# Designing a minibinder for a nuclease-related domain protein

The target is a nuclease-related domain-containing protein from Bacillaceae.

Target sequence: MLYKSRTKPVELKQLSSLDTRMTLPSKDKQHFINLSRGYEGEVLFDSLTEKLTCDCLLLNDLLLKANNSLFQIDSLLISSRKIHLFEVKNFEGDYNYETNRFVKLPQYEITNPLHQLSRSESLLRQLLLKDNINLPIEASLIFINPEFTLYQAPLNKPMIFSNPDQKLLERIKFNAFQFK

Starting binder sequence: MPDELDEEFIEELFAAAKLEISDDGRYIIVEFPGNNLPNFIGFAKEGETLEEALERKKESYRRFLEARLQ

Here is the predicted structure of the unmutated complex.
Amino acid sequence: MLYKSRTKPVELKQLSSLDTRMTLPSKDKQHFINLSRGYEGEVLFDSLTEKLTCDCLLLNDLLLKANNSLFQIDSLLISSRKIHLFEVKNFEGDYNYETNRFVKLPQYEITNPLHQLSRSESLLRQLLLKDNINLPIEASLIFINPEFTLYQAPLNKPMIFSNPDQKLLERIKFNAFQFK
Amino acid sequence: MPDELDEEFIEELFAAAKLEISDDGRYIIVEFPGNNLPNFIGFAKEGETLEEALERKKESYRRFLEARLQ
Repeated sequence: MLYKSRTKPVELKQLSSLDTRMTLPSKDKQHFINLSRGYEGEVLFDSLTEKLTCDCLLLNDLLLKANNSLFQIDSLLISSRKIHLFEVKNFEGDYNYETNRFVKLPQYEITNPLHQLSRSESLLRQLLLKDNINLPIEASLIFINPEFTLYQAPLNKPMIFSNPDQKLLERIKFNAFQFK
Repeated sequence: MPDELDEEFIEELFAAAKLEISDDGRYIIVEFPGNNLPNFIGFAKEGETLEEALERKKESYRRFLEARLQ
């Protein structure tokens, strides 16, 4: 059940309007492209999770506060037994993972999305414990762009590589209901 | 690593590659176990066959290896 839907960010709306009316400076143009790609990936993931038929709550585009720190979550799926935290990355092109760093080839290091995921998971856990909620959290980093390539990929990390189709949806269902 | 990364070397390298297709058929893990060369993960685009996806990735991989030699 979709409980909270995503809305387009105000900054993206503003940059989109400006881009149609003027030539943006190169930094602003790149920022607009990055925001637009991020939003597209999130909307694509929402279209997949909306097809879930499980007895779960789906919350998209959450802005939360824990210990005076603001943090954003792309998607949160809540079942009776588990919480799934999803961060969606719509990266395209060739990346290399080495020494706990993500580098867009040839040399552009990005903020490590696994560290971003871990920070969000930790803050969410703190927030839930404050309200006496002890459900386990399973955090996953979703690479949703089929043009994404990762060299030296660490196969033991919480990363899911997906084409947006029915098979991704079945993997999400399996993870939501897996019990030990 | 060879001194020359021409098309013939890349073709032979990929002909000997170990391929793992995900259970859902969406992504490909490519490994080169007979060589001390990096793996990669990528996936086929919508409507693309495995062979088409691998052919597309050969040039990307060649450029990746060239960058590591420098």

Every structure here is a computer model, and every binding outcome is predicted from those models rather than measured.

## 1. R26K/N39D/F40L

In the starting binder, the first baseline, loop residue Arg26 rests against target Asn163. Binder Asn39 hydrogen-bonds to the backbone of target Gln152 and Ala153, and its strand neighbor Phe40 lies on target Thr149 and Tyr151. What does R26K/N39D/F40L do?

Prediction: This is a much poorer predicted binder, with no reliable placement on the target. Aspartate lacks asparagine's side-chain hydrogen-bond donor and leucine covers less surface than phenylalanine, so either could contribute.

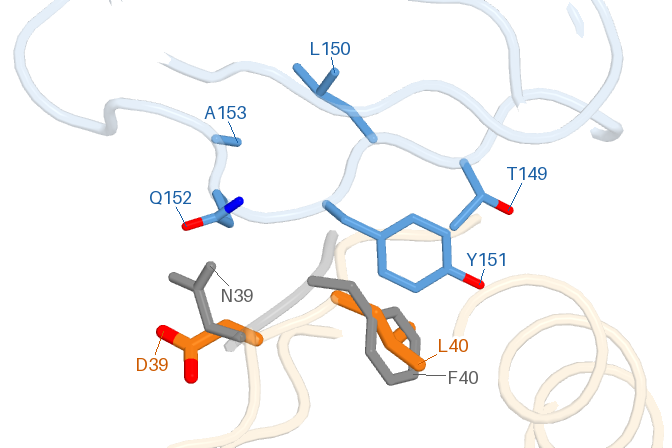
N39D and F40L beside target Thr149, Tyr151, Gln152 and Ala153, with old side chains gray, new ones orange and target residues blue. The close-ups each come from a single predicted structure, whose polar contacts are dashed; only those that persist from model to model count as bonds in the text.

## 2. F40E/G42I

On the binder's third strand, Phe40 covers target Thr149 and Tyr151, while Gly42 only grazes target Phe148. How does F40E/G42I fare?

Prediction: The pair is expected to hurt badly, and the model finds no convincing complex. Glutamate may be costly to bury, and branched isoleucine may fit awkwardly.

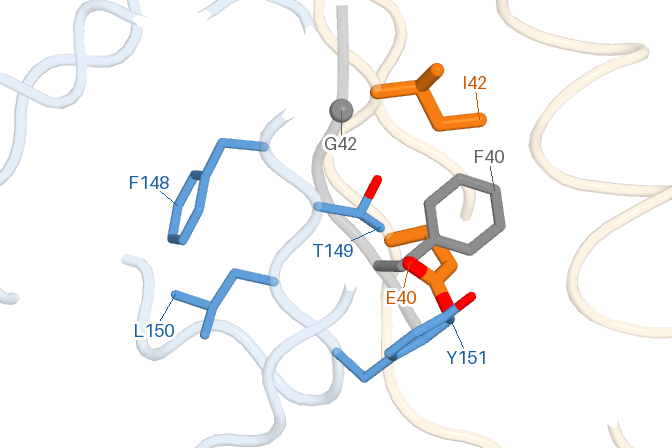
F40E and G42I, laid onto the baseline's pose, near target Phe148, Thr149 and Tyr151.

## 3. F43M/K45R

Further along that strand, binder Phe43 touches target Asn145, Pro146, Ser162 and Asn163. In the following loop, Lys45 forms a salt bridge with target Glu147. What comes of F43M/K45R?

Prediction: The predicted effect is positive, and this becomes the baseline. Met43 keeps target Pro146 and Ser162 and reaches Phe148 and Phe161. Arg45 retains the salt bridge, and the backbone of binder Ala44 gains a hydrogen bond to target Asn163. Flexible methionine may settle between the aromatic rings more easily, though the swaps are not tested separately.

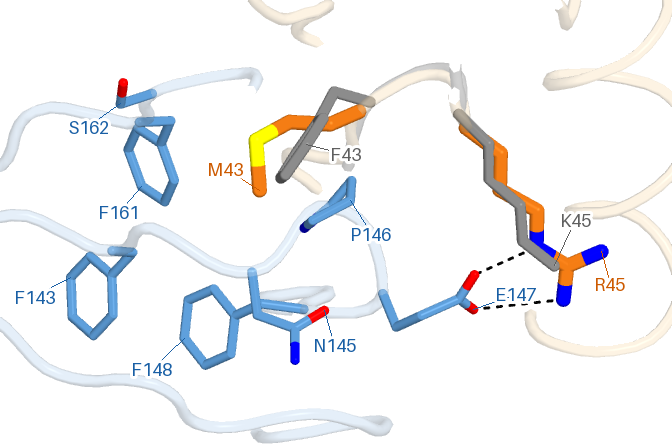
F43M and K45R among target Pro146, Glu147, Phe148, Phe161 and Ser162.

## 4. F40L/S60I

Binder Phe40 leans on target Thr149 and Tyr151, and the backbone of Ser60, in the binder's second helix, hydrogen-bonds to that same tyrosine. Does F40L/S60I help or hurt?

Prediction: It is expected to hurt greatly, leaving the binding position uncertain. Leucine may cover the tyrosine poorly, or isoleucine may crowd the spot where the helix approaches it.

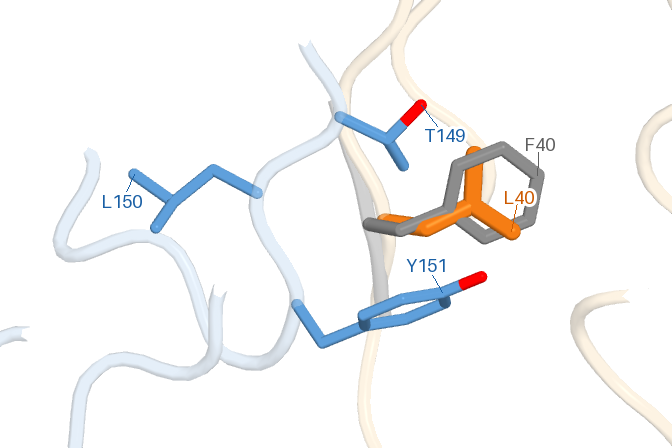
F40L beside target Thr149, Leu150 and Tyr151.

## 5. I41V/F64Q

Binder Ile41 pairs backbone to backbone with target Leu150, while its side chain meets target Ala153, Leu155 and Phe161. From the second helix, Phe64 contacts target Asn96, Leu105 and Tyr151. What follows from I41V/F64Q?

Prediction: The design is a poorer predicted binder and has no dependable pose. Both swaps remove nonpolar surface, which probably loosens the packing.

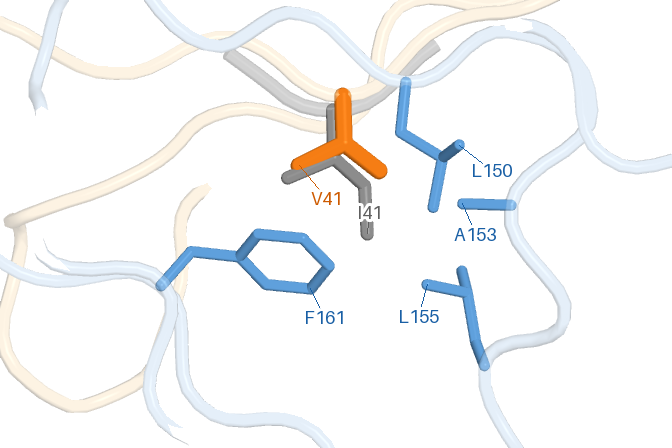
I41V near target Leu150, Ala153, Leu155 and Phe161.

## 6. R45E/S60F

Binder Arg45 pairs with the negative charge of target Glu147, and Ser60 offers its backbone to target Tyr151. How does the complex respond to R45E/S60F?

Prediction: The predicted effect is strongly negative, with no trustworthy docking. Glu45 would face a like charge, and a ring at position 60 may be too bulky.

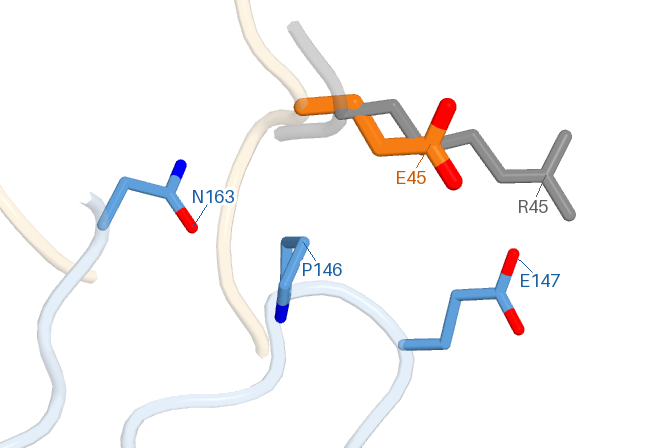
R45E next to target Pro146, Glu147 and Asn163.

## 7. D24I/N39A/I41F

Binder loop residue Asp24 has no lasting target contact in this baseline. Asn39 bonds to target Gln152 and Ala153, and Ile41 nestles against target Ala153, Leu155 and Phe161. What is the effect of D24I/N39A/I41F?

Prediction: A far poorer predicted binder results, and its position is unresolved. Alanine cannot make asparagine's side-chain hydrogen bonds, and phenylalanine may overfill isoleucine's space.

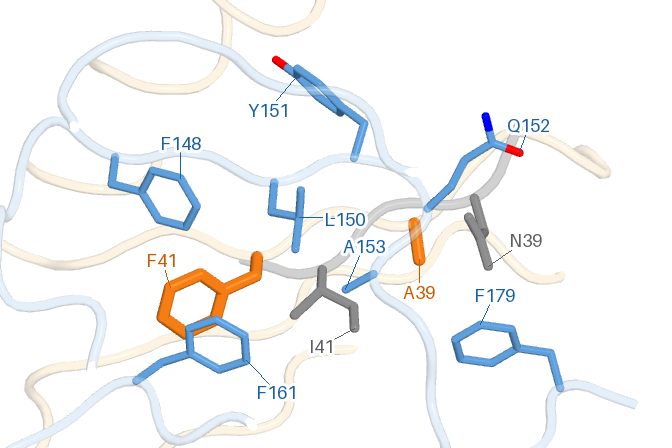
I41F and N39A near target Leu150, Gln152, Ala153 and Phe161.

## 8. E31Y/I41Y/R45Q

Glu31, on the binder's second strand, just brushes target Leu155. Ile41 sits against target Ala153, Leu155 and Phe161, and Arg45 bridges to target Glu147. Where does E31Y/I41Y/R45Q lead?

Prediction: These swaps are expected to hurt severely, and no credible complex emerges. Tyr41 would bring bulk and a hydroxyl into a nonpolar patch, while neutral Gln45 cannot form a salt bridge. Either might explain the drop.

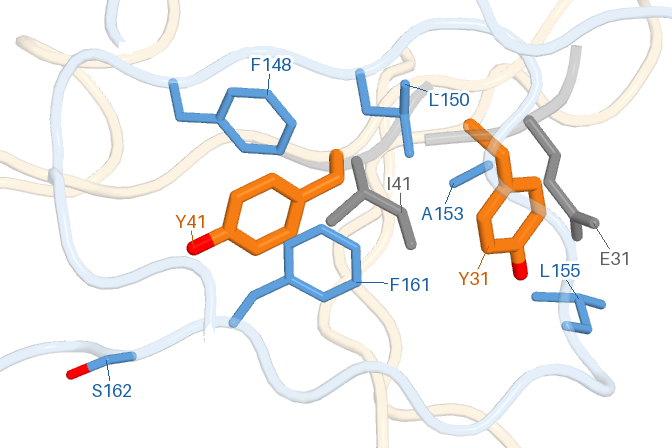
I41Y and E31Y near target Leu150, Ala153, Leu155 and Phe161.

## 9. R26K/F40L/F64V

Binder Arg26 now lies against target Leu168. Phe40 and Phe64 both touch target Tyr151, with Phe40 also reaching Thr149 and Phe64 reaching Asn96 and Leu105. What happens with R26K/F40L/F64V?

Prediction: The predicted effect is negative, and the model cannot place the binder with confidence. Shrinking both rings plausibly leaves the tyrosine poorly covered. F40L never appears alone, so its share is unknown.

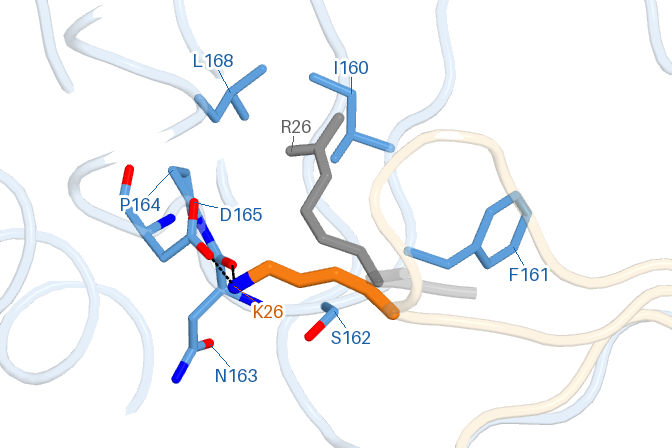
R26K near target Phe161, Asn163, Asp165 and Leu168.

## 10. D6T/F40M

Binder Asp6 sits in a loop with no regular target partner, whereas Phe40 spans target Thr149 and Tyr151. How does D6T/F40M compare with the baseline?

Prediction: It is a better predicted binder and takes over as the baseline. Met40 keeps both partners, and Thr6 makes no lasting contact. Binder Asp24 now meets target Lys167, while Phe64 slips off target Asn96. Long, unbranched methionine seems able to stand in for the ring, but the contacts do not clearly explain the gain.

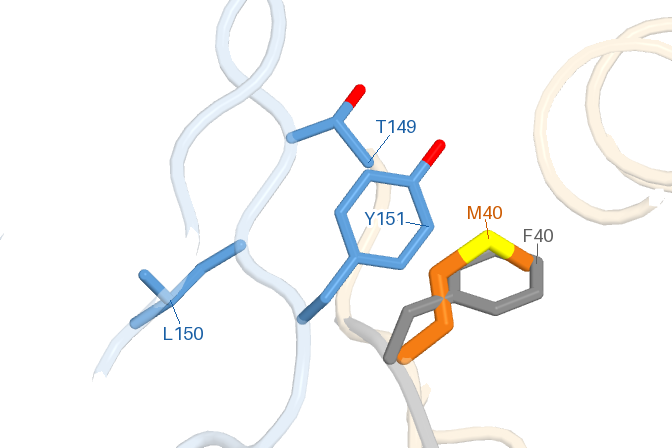
F40M beside target Thr149, Leu150 and Tyr151.

## 11. I28V/G42Q/R63E

Neither Ile28, on the binder's second strand, nor Arg63, in its second helix, steadily touches the target. Binder Gly42 skims target Phe148. What does I28V/G42Q/R63E bring?

Prediction: The combination is expected to help, and all three swaps carry forward. Gln42 lies along target Thr149 and hydrogen-bonds to it, while Val28 and Glu63 remain uninvolved. Binder Lys57 gains a salt bridge to target Asp94 and packing against Thr149. Binder Phe64 regains target Asn96, though Ser60 loses its bond to target Tyr151. Glutamine's reach and polar tip offer a likely explanation, but indirect effects of the other swaps remain possible.

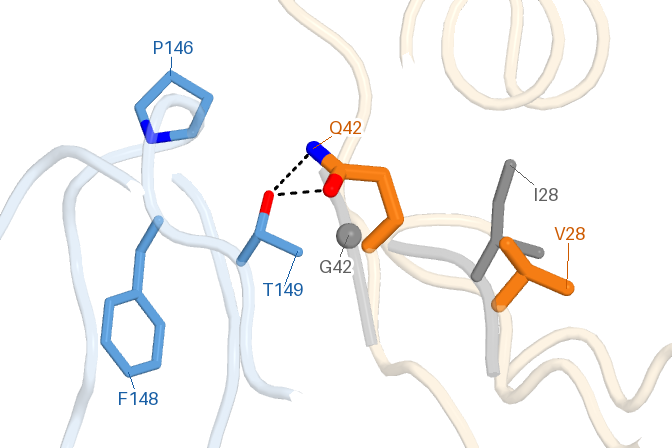
G42Q and I28V, shown with target Pro146, Phe148 and Thr149.

## 12. M40V/M43L

Binder Met40 touches target Thr149 and Tyr151, and Met43 fits among target Asn145, Pro146, Phe148 and Phe161. How does M40V/M43L, a move to branched side chains, turn out?

Prediction: It makes a much poorer predicted binder. Val40 keeps only target Tyr151, and Leu43 only Pro146. Binder Gln42 loses its hydrogen bond to target Thr149, although Lys57 gains one to target Tyr151. The shorter side chains apparently lack methionine's reach.

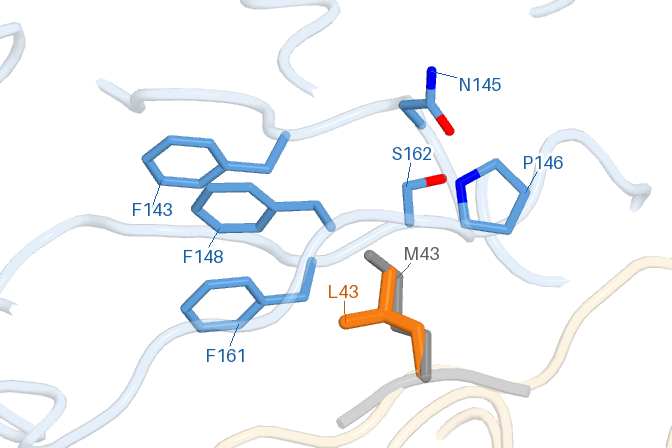
M43L among target Asn145, Pro146, Phe148 and Phe161.

## 13. R26T/M40I/Q42H

Binder Arg26 forms a salt bridge with target Asp165, though it also sits near the like charge of target Lys167. Met40 contacts target Thr149 and Tyr151, and Gln42 hydrogen-bonds to Thr149. What should we expect of R26T/M40I/Q42H?

Prediction: The predicted effect is large and negative. Ile40 holds only target Tyr151, and His42 scarcely reaches Phe148 and Thr149. Thr26 trades the salt bridge for a hydrogen bond to the backbone of target Phe161. Binder Asp24 gains a salt bridge to target Arg171 and Ile41 meets target Leu155, but these seemingly cannot offset the looser hold on Thr149.

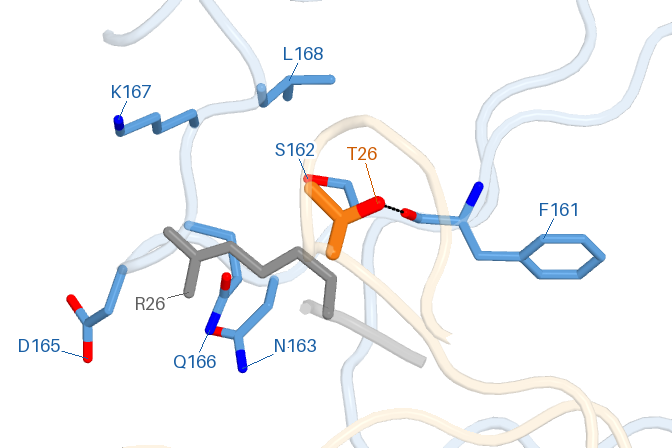
R26T near target Phe161, Asn163, Asp165 and Lys167.

## 14. R26A/S60E/F64A

Binder Arg26 pairs with target Asp165, Ser60 lightly touches target Asp94 and Tyr151, and Phe64 rests on target Asn96, Leu105 and Tyr151. What does R26A/S60E/F64A change?

Prediction: It is expected to hurt considerably, and no well-defined complex forms in the model. The alanines remove a charge and a ring, and Glu60 may repel target Asp94. Any of these could matter.

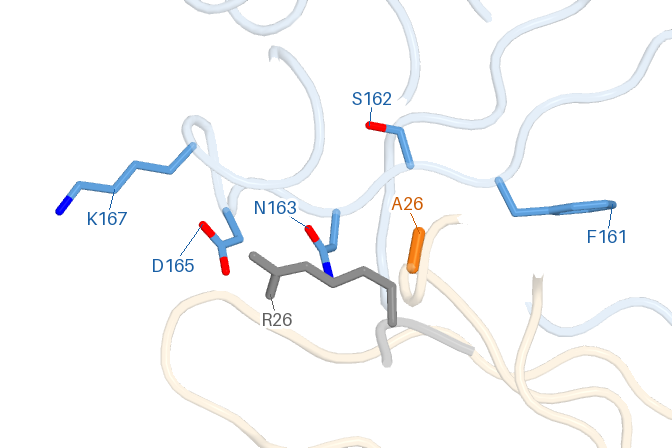
R26A near target Phe161, Asn163, Asp165 and Lys167.

## 15. Y27V/R45K/R68F

Tyr27, on the binder's second strand, contacts target Phe161. Binder Arg45 forms a salt bridge with target Glu147, and Arg68, in the second helix, forms another with target Glu98. What is the result of Y27V/R45K/R68F?

Prediction: This design is a better predicted binder and becomes the baseline. Val27 still touches target Phe161, Lys45 lies against Glu147 without a salt bridge, and Phe68 packs against Gln152. Binder Gln42 adds a hydrogen bond to the backbone of target Pro146. The new packing and hydrogen bond may outweigh the lost salt bridges, which often contribute little when exposed to water.

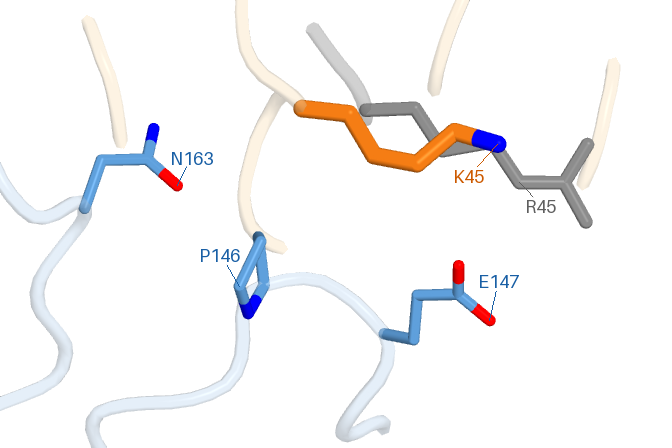
R45K next to target Pro146, Glu147 and Asn163.

## 16. M40P/F64Y

Binder Met40 lies across target Thr149 and Tyr151, and Phe64 meets target Asn96, Leu105 and Tyr151. How does the interface take M40P/F64Y?

Prediction: The swaps are expected to hurt substantially. Tyr64 hydrogen-bonds to target Asn96 and keeps Leu105 and Tyr151, but Pro40 retains only Tyr151. Neighboring binder Asn39 loses its packing on target Gln152 and its side-chain bonds to the backbone of Gln152 and Ala153. Proline's constrained backbone probably distorts this end of the strand.

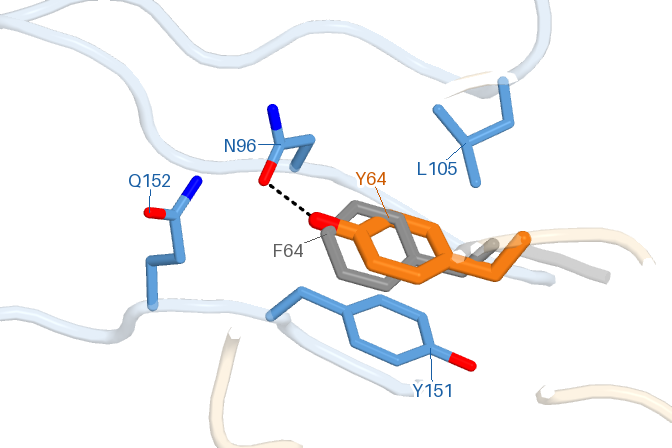
F64Y among target Asn96, Leu105, Tyr151 and Gln152.

## 17. Y61P/F68L

In the binder's second helix, Tyr61 presses against target Tyr151 and Phe68 against target Gln152. What is the outcome of Y61P/F68L?

Prediction: The predicted effect is sharply negative. Pro61 hardly reaches the tyrosine and Leu68 has no stable contact, although binder Lys45 recovers its salt bridge to target Glu147. Losing both rings likely costs packing, and proline may also disrupt the helix.

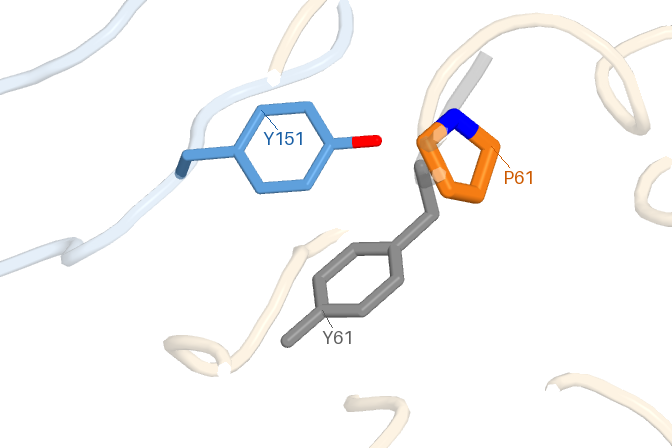
Y61P beside target Tyr151.

## 18. D24Y/V27W/F64W

Binder Asp24 touches target Lys167 and forms a salt bridge with Arg171, despite the like charge of nearby target Asp165. Binder Val27 contacts target Phe161, and Phe64 contacts target Asn96, Leu105 and Tyr151. What do the large rings of D24Y/V27W/F64W do?

Prediction: They yield a far poorer predicted binder. Trp27 keeps target Phe161 and Trp64 adds Gln152 to its partners, but Tyr24 loses steady contact. Binder Gln42 gives up its bond to target Pro146, while Lys45 regains its salt bridge. Losing the acidic anchor may be costly, or the extra bulk may shift the binder.

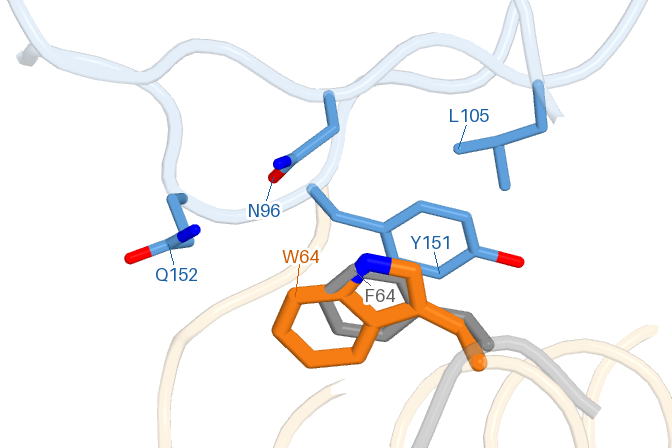
F64W among target Asn96, Leu105, Tyr151 and Gln152.

## What the predictions favor

Design 15 is the best overall, a far better predicted binder than the start, with a confidently modeled interface. It carries D6T/Y27V/I28V/F40M/G42Q/F43M/R63E/R68F, and position 45 is back to lysine.

Final binder sequence: MPDELTEEFIEELFAAAKLEISDDGRVVIVEFPGNNLPNMIQMAKEGETLEEALERKKESYREFLEAFLQ

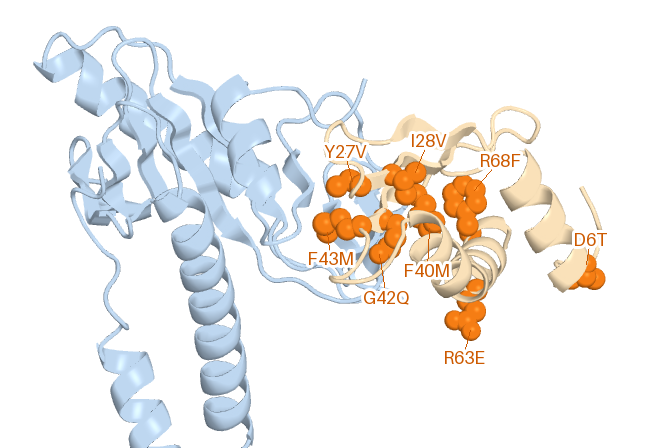
The whole final complex, with the target pale blue, the binder pale orange and side chains that differ from the start as orange spheres.

Because swaps always come in groups, preferences at single positions are inferences. The predictions favor a binder strand paired with the target's backbone around Leu150 and Gln152. On the binder, Asn39 supplies hydrogen bonds, Ile41 fills a nonpolar patch by target Ala153 and Phe161, and Gln42 reaches target Thr149 and Pro146. Long, flexible methionines suit position 40, over target Thr149 and Tyr151, and position 43, between target Phe148 and Phe161.

From the binder's helix, the models favor aromatic Tyr61 and Phe64 against target Tyr151, Phe68 against target Gln152, and Lys57 pairing with target Asp94. At the edges, they favor an acidic residue at 24 near target Arg171, arginine retained at 26, and lysine or arginine at 45 beside target Glu147. Valine suffices at 27 to meet target Phe161.

The predictions disfavor branched or acidic side chains at binder position 40, aromatic rings at 41, leucine at 43, anything larger than serine at 60, and proline at 40 or 61. Every design that replaces Phe64 is also a poorer predicted binder, whether the new side chain is smaller or larger.